# A helical minibinder against an AIG2-like protein

The starting design is an 88-residue minibinder that lays two helices against a gamma-glutamylcyclotransferase AIG2-like domain-containing protein from Spirosomataceae. All structures and binding effects described here are computed predictions, not measurements.

Target sequence: MTDLLFVYGTLMQQAANPFSEHLRQHSRYIGRGSFPGQLYLVSWYPGAVSDPAAPTNVCGEVFQLLQPDLTLPLLDEYEDTAGDTGEFIRKPVTVSILGQQKRCWVYLYNFSVEKLVHIPTGDFRPYLK

Starting binder: GGRRGRRRRRRRREEEDRRAIRAFHPFAAILNPILAVLRRELVGILVEEADDEEEEEEIRADVKASLARLRKGILEIAFGLPVAAARQ

In silico complex, binder last:
Amino acid sequence: MTDLLFVYGTLMQQAANPFSEHLRQHSRYIGRGSFPGQLYLVSWYPGAVSDPAAPTNVCGEVFQLLQPDLTLPLLDEYEDTAGDTGEFIRKPVTVSILGQQKRCWVYLYNFSVEKLVHIPTGDFRPYLK
Amino acid sequence: GGRRGRRRRRRRREEEDRRAIRAFHPFAAILNPILAVLRRELVGILVEEADDEEEEEEIRADVKASLARLRKGILEIAFGLPVAAARQ
Repeated sequence: MTDLLFVYGTLMQQAANPFSEHLRQHSRYIGRGSFPGQLYLVSWYPGAVSDPAAPTNVCGEVFQLLQPDLTLPLLDEYEDTAGDTGEFIRKPVTVSILGQQKRCWVYLYNFSVEKLVHIPTGDFRPYLK
Repeated sequence: GGRRGRRRRRRRREEEDRRAIRAFHPFAAILNPILAVLRRELVGILVEEADDEEEEEEIRADVKASLARLRKGILEIAFGLPVAAARQ
């Protein structure tokens, strides 16, 4: 298991909400990373699909959790992760960061993306204020 | 403000954020069962109109996705995410 978390949406440092603040206060920021896949606009928040064969990447930030037993249950509830049936599912994904490959927890979108708008850059930052 | 003013605003925001985190689980514990009941009732009504199993599965998926978005919206309104922050 890993203590690294990759975030690509409303939990990134640019975001200003209680959950992103909790993450910042209970982790060490490692840097920006990416993994092969697609990013979609679900509503005001994004959802990502992991796809090792994708020509595109999902861009985001990697944090090392100082207290995974505190932070992960909180974020699991926020992201509506209910085993394998919720809106998001938390899975380990190999993330490219600082010239290395690291296994990180990622909240991946767990519903159909068929009707969602694709974000071709894989980068949600323009949607954050 | 100045440097001192920015530190005071940051501390107040951090206190508000900590209060939101403490209130989150009790709020979600009330909200989640309500949404589960609503999901079951809406699916029950809407699948009566389905012509086949494929349409029934589509209805179930659409209701689930719509209620997940509603849940996230309620949480973000309740815990201080501004709607206007969606602008670029």

On the binder's first helix, I21 and F24 cover a largely nonpolar patch around target F19 and L74. On the second, K72 pairs with target E79, R71 hydrogen-bonds to the backbone of target E77 and Y78, and E76 hydrogen-bonds to target W44.

Each mutant is built from and compared with the reference, the best design so far. Residues belong to the binder unless marked as the target's.

## The first helix and the nonpolar patch

R22P/H25Y is predicted to be harmful. H25 hydrogen-bonds to target E77, whereas Y25 turns to target L74 and its backbone, and N32 takes up a bond to target E77. Position 22 has no lasting contact in either form, but proline may disturb the helix. Either mutation could be responsible.

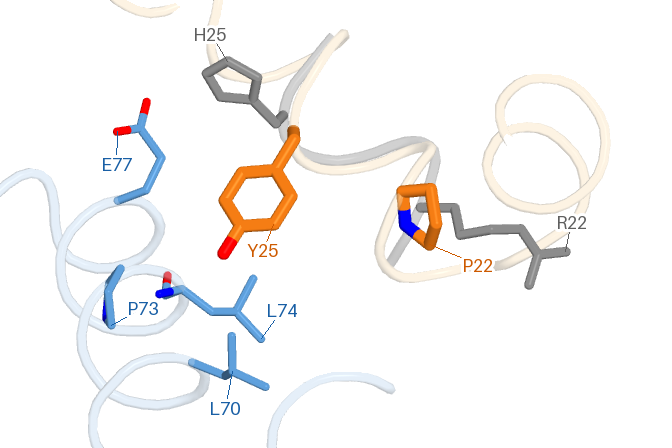
R22P/H25Y near target L74 and E77, with old side chains in gray, new ones in orange and target residues in blue. Here and below, any dashes link polar atoms that lie close in one sampled model; only those that persist from model to model count as bonds in the text.

F24S/A28L/K64Y/E76D is much less likely to bind, by the model. F24 lies against target F19, L74, E77 and Y78, while serine only grazes the first of these. The shorter D76 stays beside target W44 but loses the hydrogen bond. L28 gains contact with target F19 and Y64 keeps target F111, apparently too little to compensate.

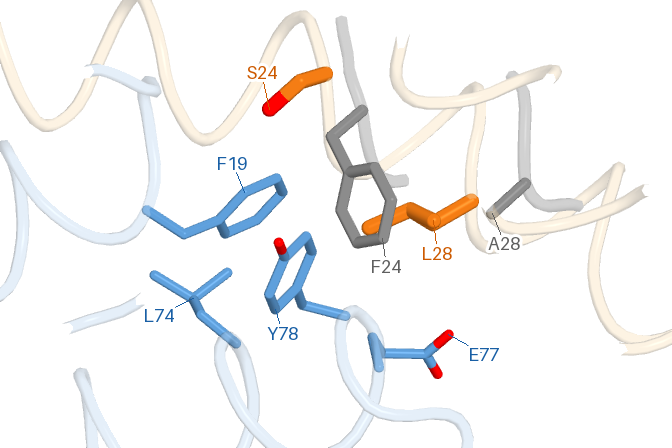
F24S and A28L beside target F19, L74, E77 and Y78.

I21V/F24L/E41I/S66E is predicted to be helpful and becomes the reference. The binder shifts, with V21 settling on target L70 and L74, and L24 on target F19 and L74. R71 gains a salt bridge to target E77, while K64 and K72 gain hydrogen bonds to the backbone of target T85 and Y78, respectively. Positions 41 and 66 remain outside the interface. Smaller nonpolar side chains may let both helices seat better, although no mutation can be credited alone.

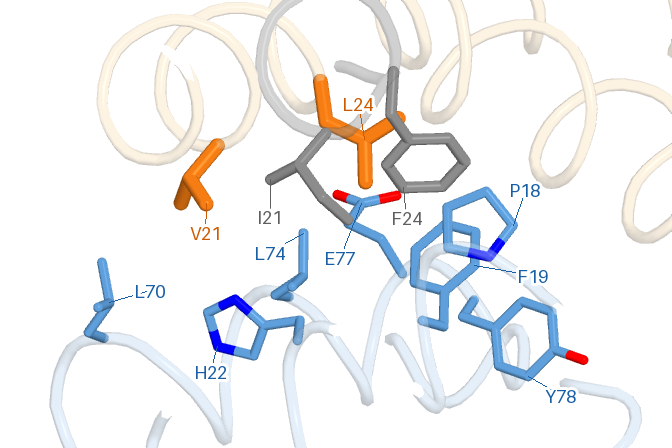
I21V and F24L among target F19, H22, L70, L74 and Y78.

## The second helix and the polar rim

The model makes K64Y/R69Y/R71H/F79L far less likely to bind and cannot place it reliably, so only the old contacts offer clues. K64 and R69 hydrogen-bond to the backbone of target T85 and V42, R71 pairs with target E77 and D80, and F79 covers target P18, F19 and L74. Histidine, shorter and mostly neutral, is probably a poor substitute for R71, but the other changes may also contribute.

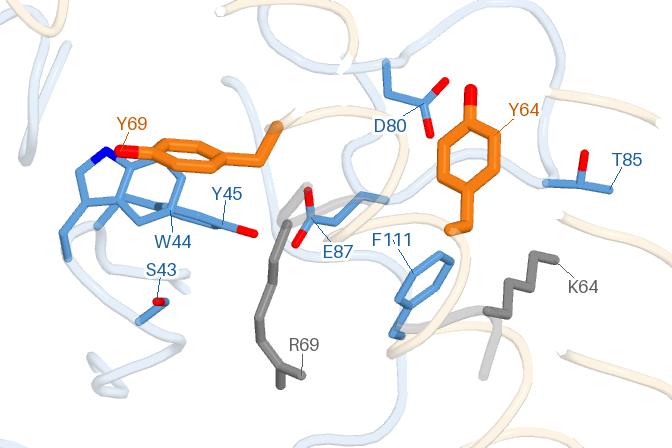
K64Y and R69Y, overlaid on the reference pose, near target S43, Y45, T85 and F111.

D17E/A28N/K64E/A68G is predicted to be very harmful, and its position on the target is uncertain. In the reference, D17 hydrogen-bonds to target H26, A28 brushes target E77, and A68 rests on target E87. Glutamate at 64 would bring negative charge toward this acidic region, while glycine at 68 could loosen the helix.

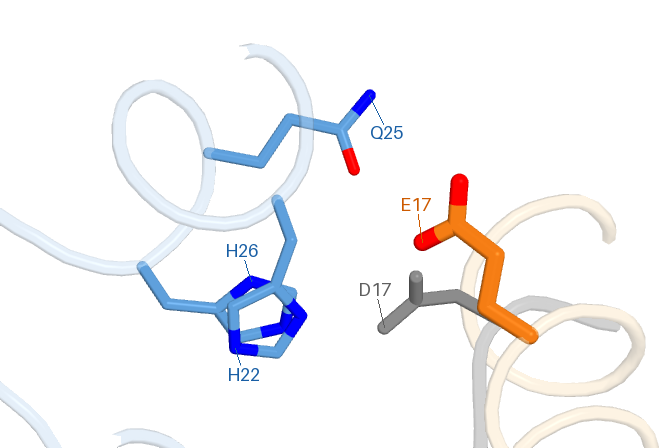
D17E, superimposed on the reference pose, with target H22, Q25 and H26.

R69H/F79Y is less likely to bind, by the model. H69 stays against target S43 and Y45 but lacks arginine's bond to the backbone of target V42. Y79 retains the phenylalanine contacts and adds a hydrogen bond to target H22. Elsewhere, A65 leaves target F111 and E76 loses its bond to target W44. The losses may outweigh the gain, though the pair does not separate the two mutations.

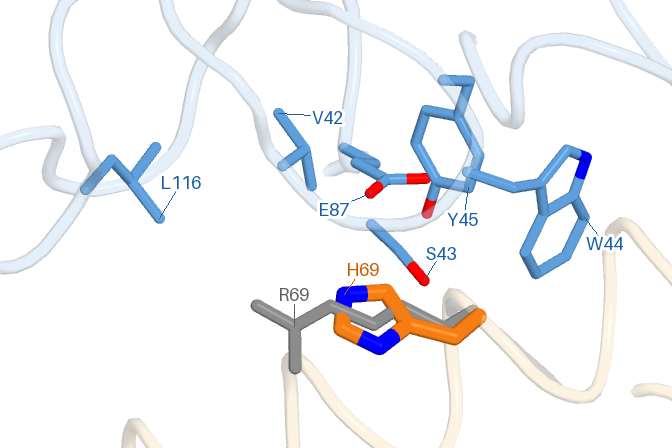
R69H beside target V42, S43 and Y45.

## Charged contacts along the interface

For E58R/K72E, the predicted harm is large, and no dependable complex emerges. Both mutations reverse a charge in a salt bridge: E58 pairs with target K115, and K72 with target E79. K72 also lies along target W44, Y45 and Y78 and bonds to the backbone of the last. Lysine seems well suited here, offering a hydrocarbon stem to the rings and a positive tip to the acid.

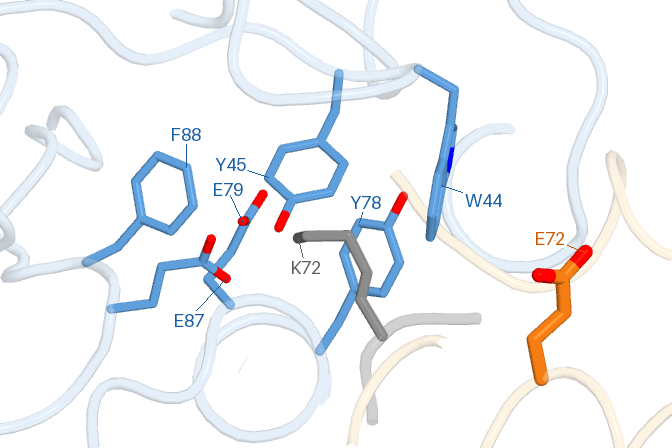
K72E, laid over the reference pose, among target W44, Y45, Y78 and E79.

L24F/R69L/R71A/E76L is also predicted to be very harmful, leaving the binding geometry unresolved. It enlarges L24 beside target F19 and L74 and strips polar groups from the second helix. The bond from R69 to target V42, the salt bridges of R71, and the bonds from E76 to target W44 and Y78 all need groups that leucine and alanine lack, which plausibly explains the result.

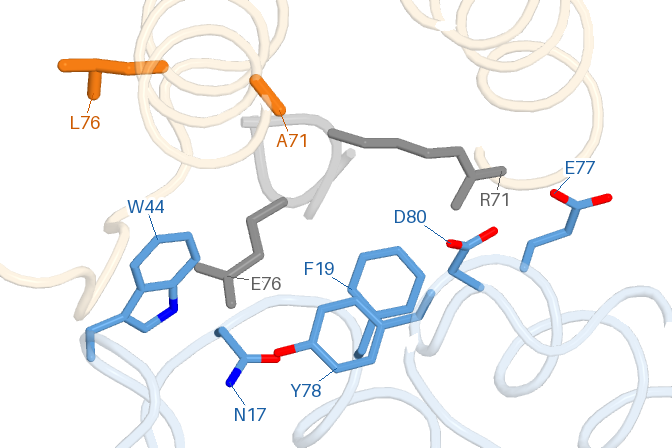
R71A and E76L, placed on the reference pose, near target W44, E77, Y78 and D80.

D17Y/E58P/A68R/L75N is much less likely to bind, by the model, which finds no convincing placement. Arginine may crowd the spot where A68 meets target E87, and asparagine puts a polar group where L75 touches target F19. Proline removes the charge facing target K115 and may bend the helix, while tyrosine could disrupt the bond to target H26.

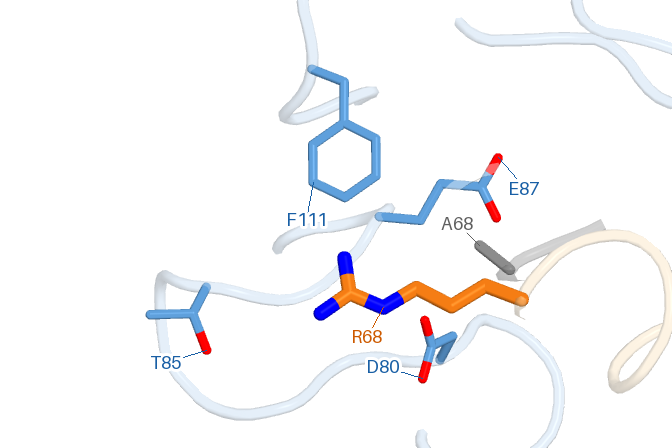
A68R near target D80, T85, E87 and F111.

R18S/R71E is predicted to do severe harm, and the mutant has no well-defined bound arrangement. R18 makes no persistent contact in the reference, so suspicion falls mainly on position 71. Glutamate there would face target E77 and D80, replacing attraction with repulsion.

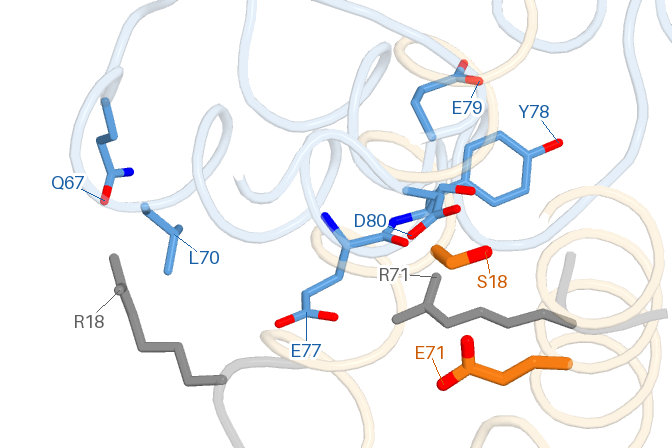
R18S/R71E, overlaid on the reference pose, with target Q67, L70, E77 and D80.

By the model, V21I/H25N/D62E/K72V is far less likely to bind, and its new contacts cannot be trusted. The first three changes are fairly conservative, at positions facing target L70 and L74, target E77 and target K115, respectively. K72V is the likeliest cause, since valine has neither the reach nor the charge to pair with target E79.

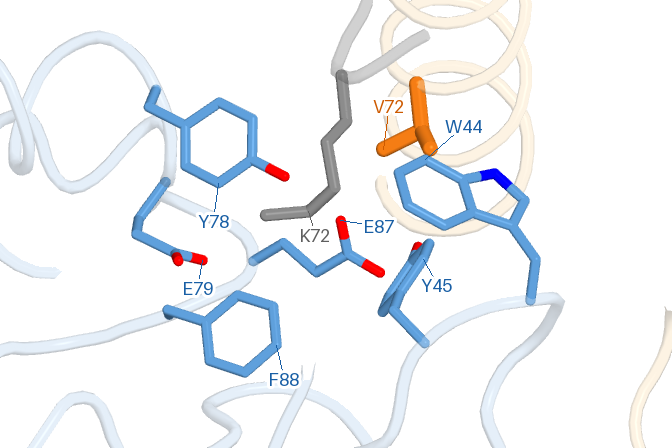
K72V among target W44, Y45, Y78 and E79.

## Around the target's aromatic residues

F79Y/P82A is more likely to bind, by the model, and is carried forward as the reference. Y79 keeps the ring contacts with target P18, F19 and L74, and also touches and hydrogen-bonds to target H22. R18 now meets target L70, and A28 and L75 settle against target E77, although L24 leaves target L74. Position 82 makes no regular contact, but alanine may relax the local backbone. Because F79Y also appears in the unfavorable R69H/F79Y, the credit belongs to the pair.

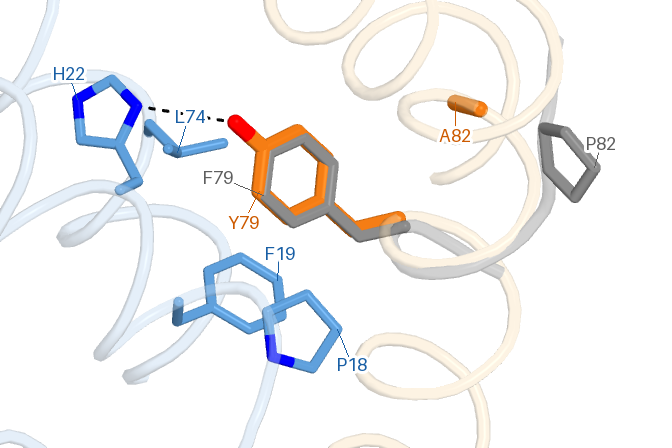
F79Y/P82A with target P18, F19, H22 and L74.

E76R/Y79I is predicted to be harmful. E76 fits against target N17, F19 and Y78 and hydrogen-bonds to the last, whereas arginine touches only target W44. I79 keeps target P18 and F19 but falls short of target H22 and L74. D17 and R18 lose contacts too, suggesting a poorer fit that extends to the first helix.

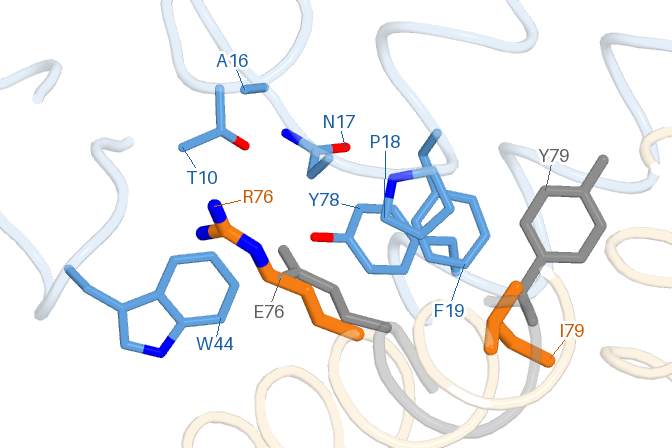
E76R/Y79I beside target N17, P18, F19, W44 and Y78.

R69H/G73A is predicted to be harmless but no improvement, so the reference stays. Histidine meets target S43 and Y45 just as arginine does, and alanine firms up a marginal contact with target W44. In this reference R69 already lacks its bond to target V42, which may be why histidine is now tolerated.

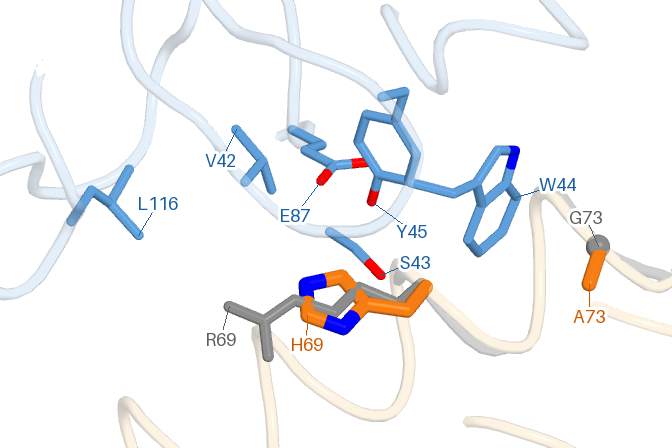
R69H/G73A near target V42, S43, W44 and Y45.

## Contacts across both helices

R9E/V21I is about as likely to bind as the reference, by the model, and is not retained. Position 9 stays clear of the interface, and isoleucine covers target L70 and L74 as valine does. Y79 loses its hydrogen bond to target H22 without evident cost, suggesting that this bond is dispensable.

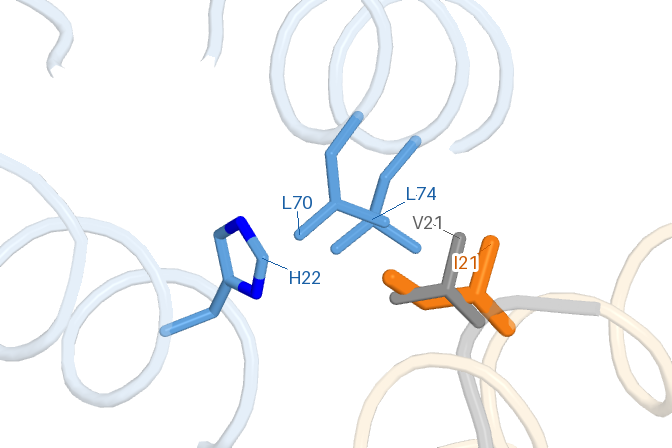
V21I beside target H22, L70 and L74.

With V21Y/R71K, the design is less likely to bind, by the model. The bulky tyrosine trades target L70 and L74 for target P73. Lysine preserves the salt bridge to target D80 but loses both the bridge and the backbone bond to target E77, so charge alone may not replace arginine's branched head. Hydrogen bonds from D17 to target H26 and from K72 to target Y78 also disappear.

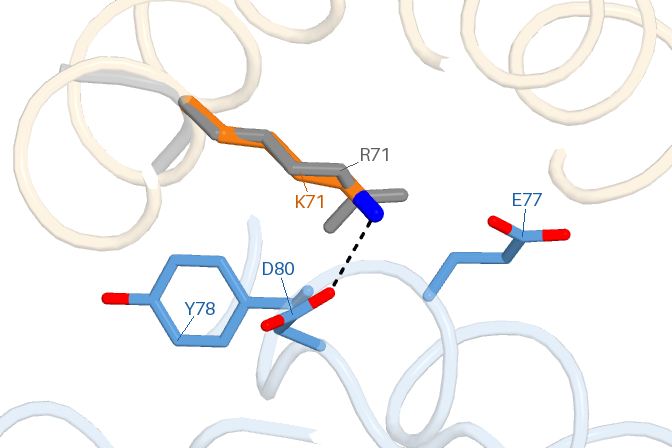
R71K with target E77, Y78 and D80.

D17F/L75F/E76L/Y79W is predicted to be strongly harmful. The new side chains touch the target widely: F75 adds target Y78, and W79 bonds to the backbone of target P18. However, F17 and L76 give up hydrogen bonds to target H26 and Y78, V21 leaves target L70 and L74, and L24 leaves target F19. The added bulk may lift the first helix off its patch.

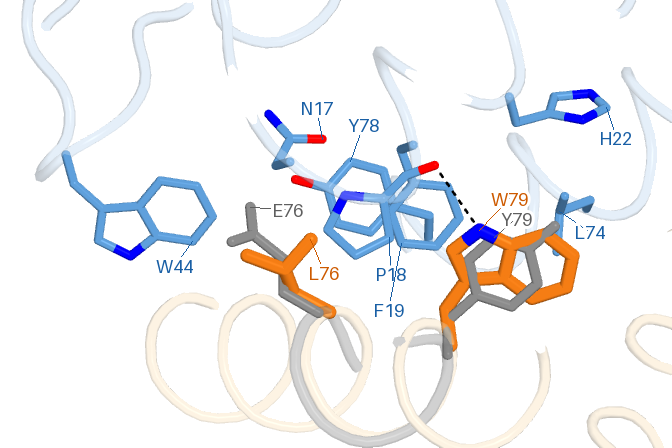
E76L and Y79W among target N17, P18, F19, H22, W44 and Y78.

## What the target wants from a binder

The best design overall carries I21V/F24L/E41I/S66E/F79Y/P82A. By the model, it is far more likely to bind than the starting design, and its interface is predicted with confidence.

Final binder: GGRRGRRRRRRRREEEDRRAVRALHPFAAILNPILAVLRRILVGILVEEADDEEEEEEIRADVKAELARLRKGILEIAYGLAVAAARQ

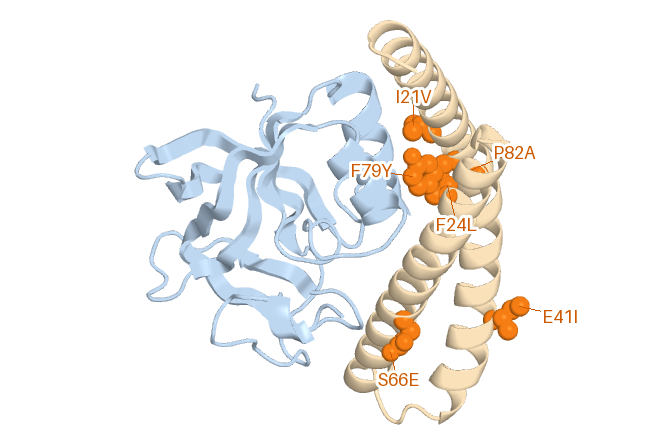
The final complex, with the target in pale blue, the binder in pale orange and side chains that differ from the start as orange spheres.

The predictions favor a charged center on the second helix: arginine at 71 for target E77 and D80, lysine at 72 for target E79 and the neighboring rings, and glutamate at 76 to hydrogen-bond with target Y78. Every mutant altering one of these is predicted to be worse, although each carries other changes too.

Over target F19, L70 and L74, they favor moderate nonpolar side chains: valine or isoleucine at 21 and leucine at 24 and 75, together with tyrosine at 79 accompanied by alanine at 82. At the rim, the preferred design keeps D17 for target H26, acids at 58 and 62 for target K115, K64 against target F111 and a small alanine at 68. Position 69 can accept histidine, at least alongside A73.

The predictions argue against reversing or removing the paired charges, putting proline within the helices, making the nonpolar contacts polar, and crowding the patch with large rings that gain contacts locally while displacing others.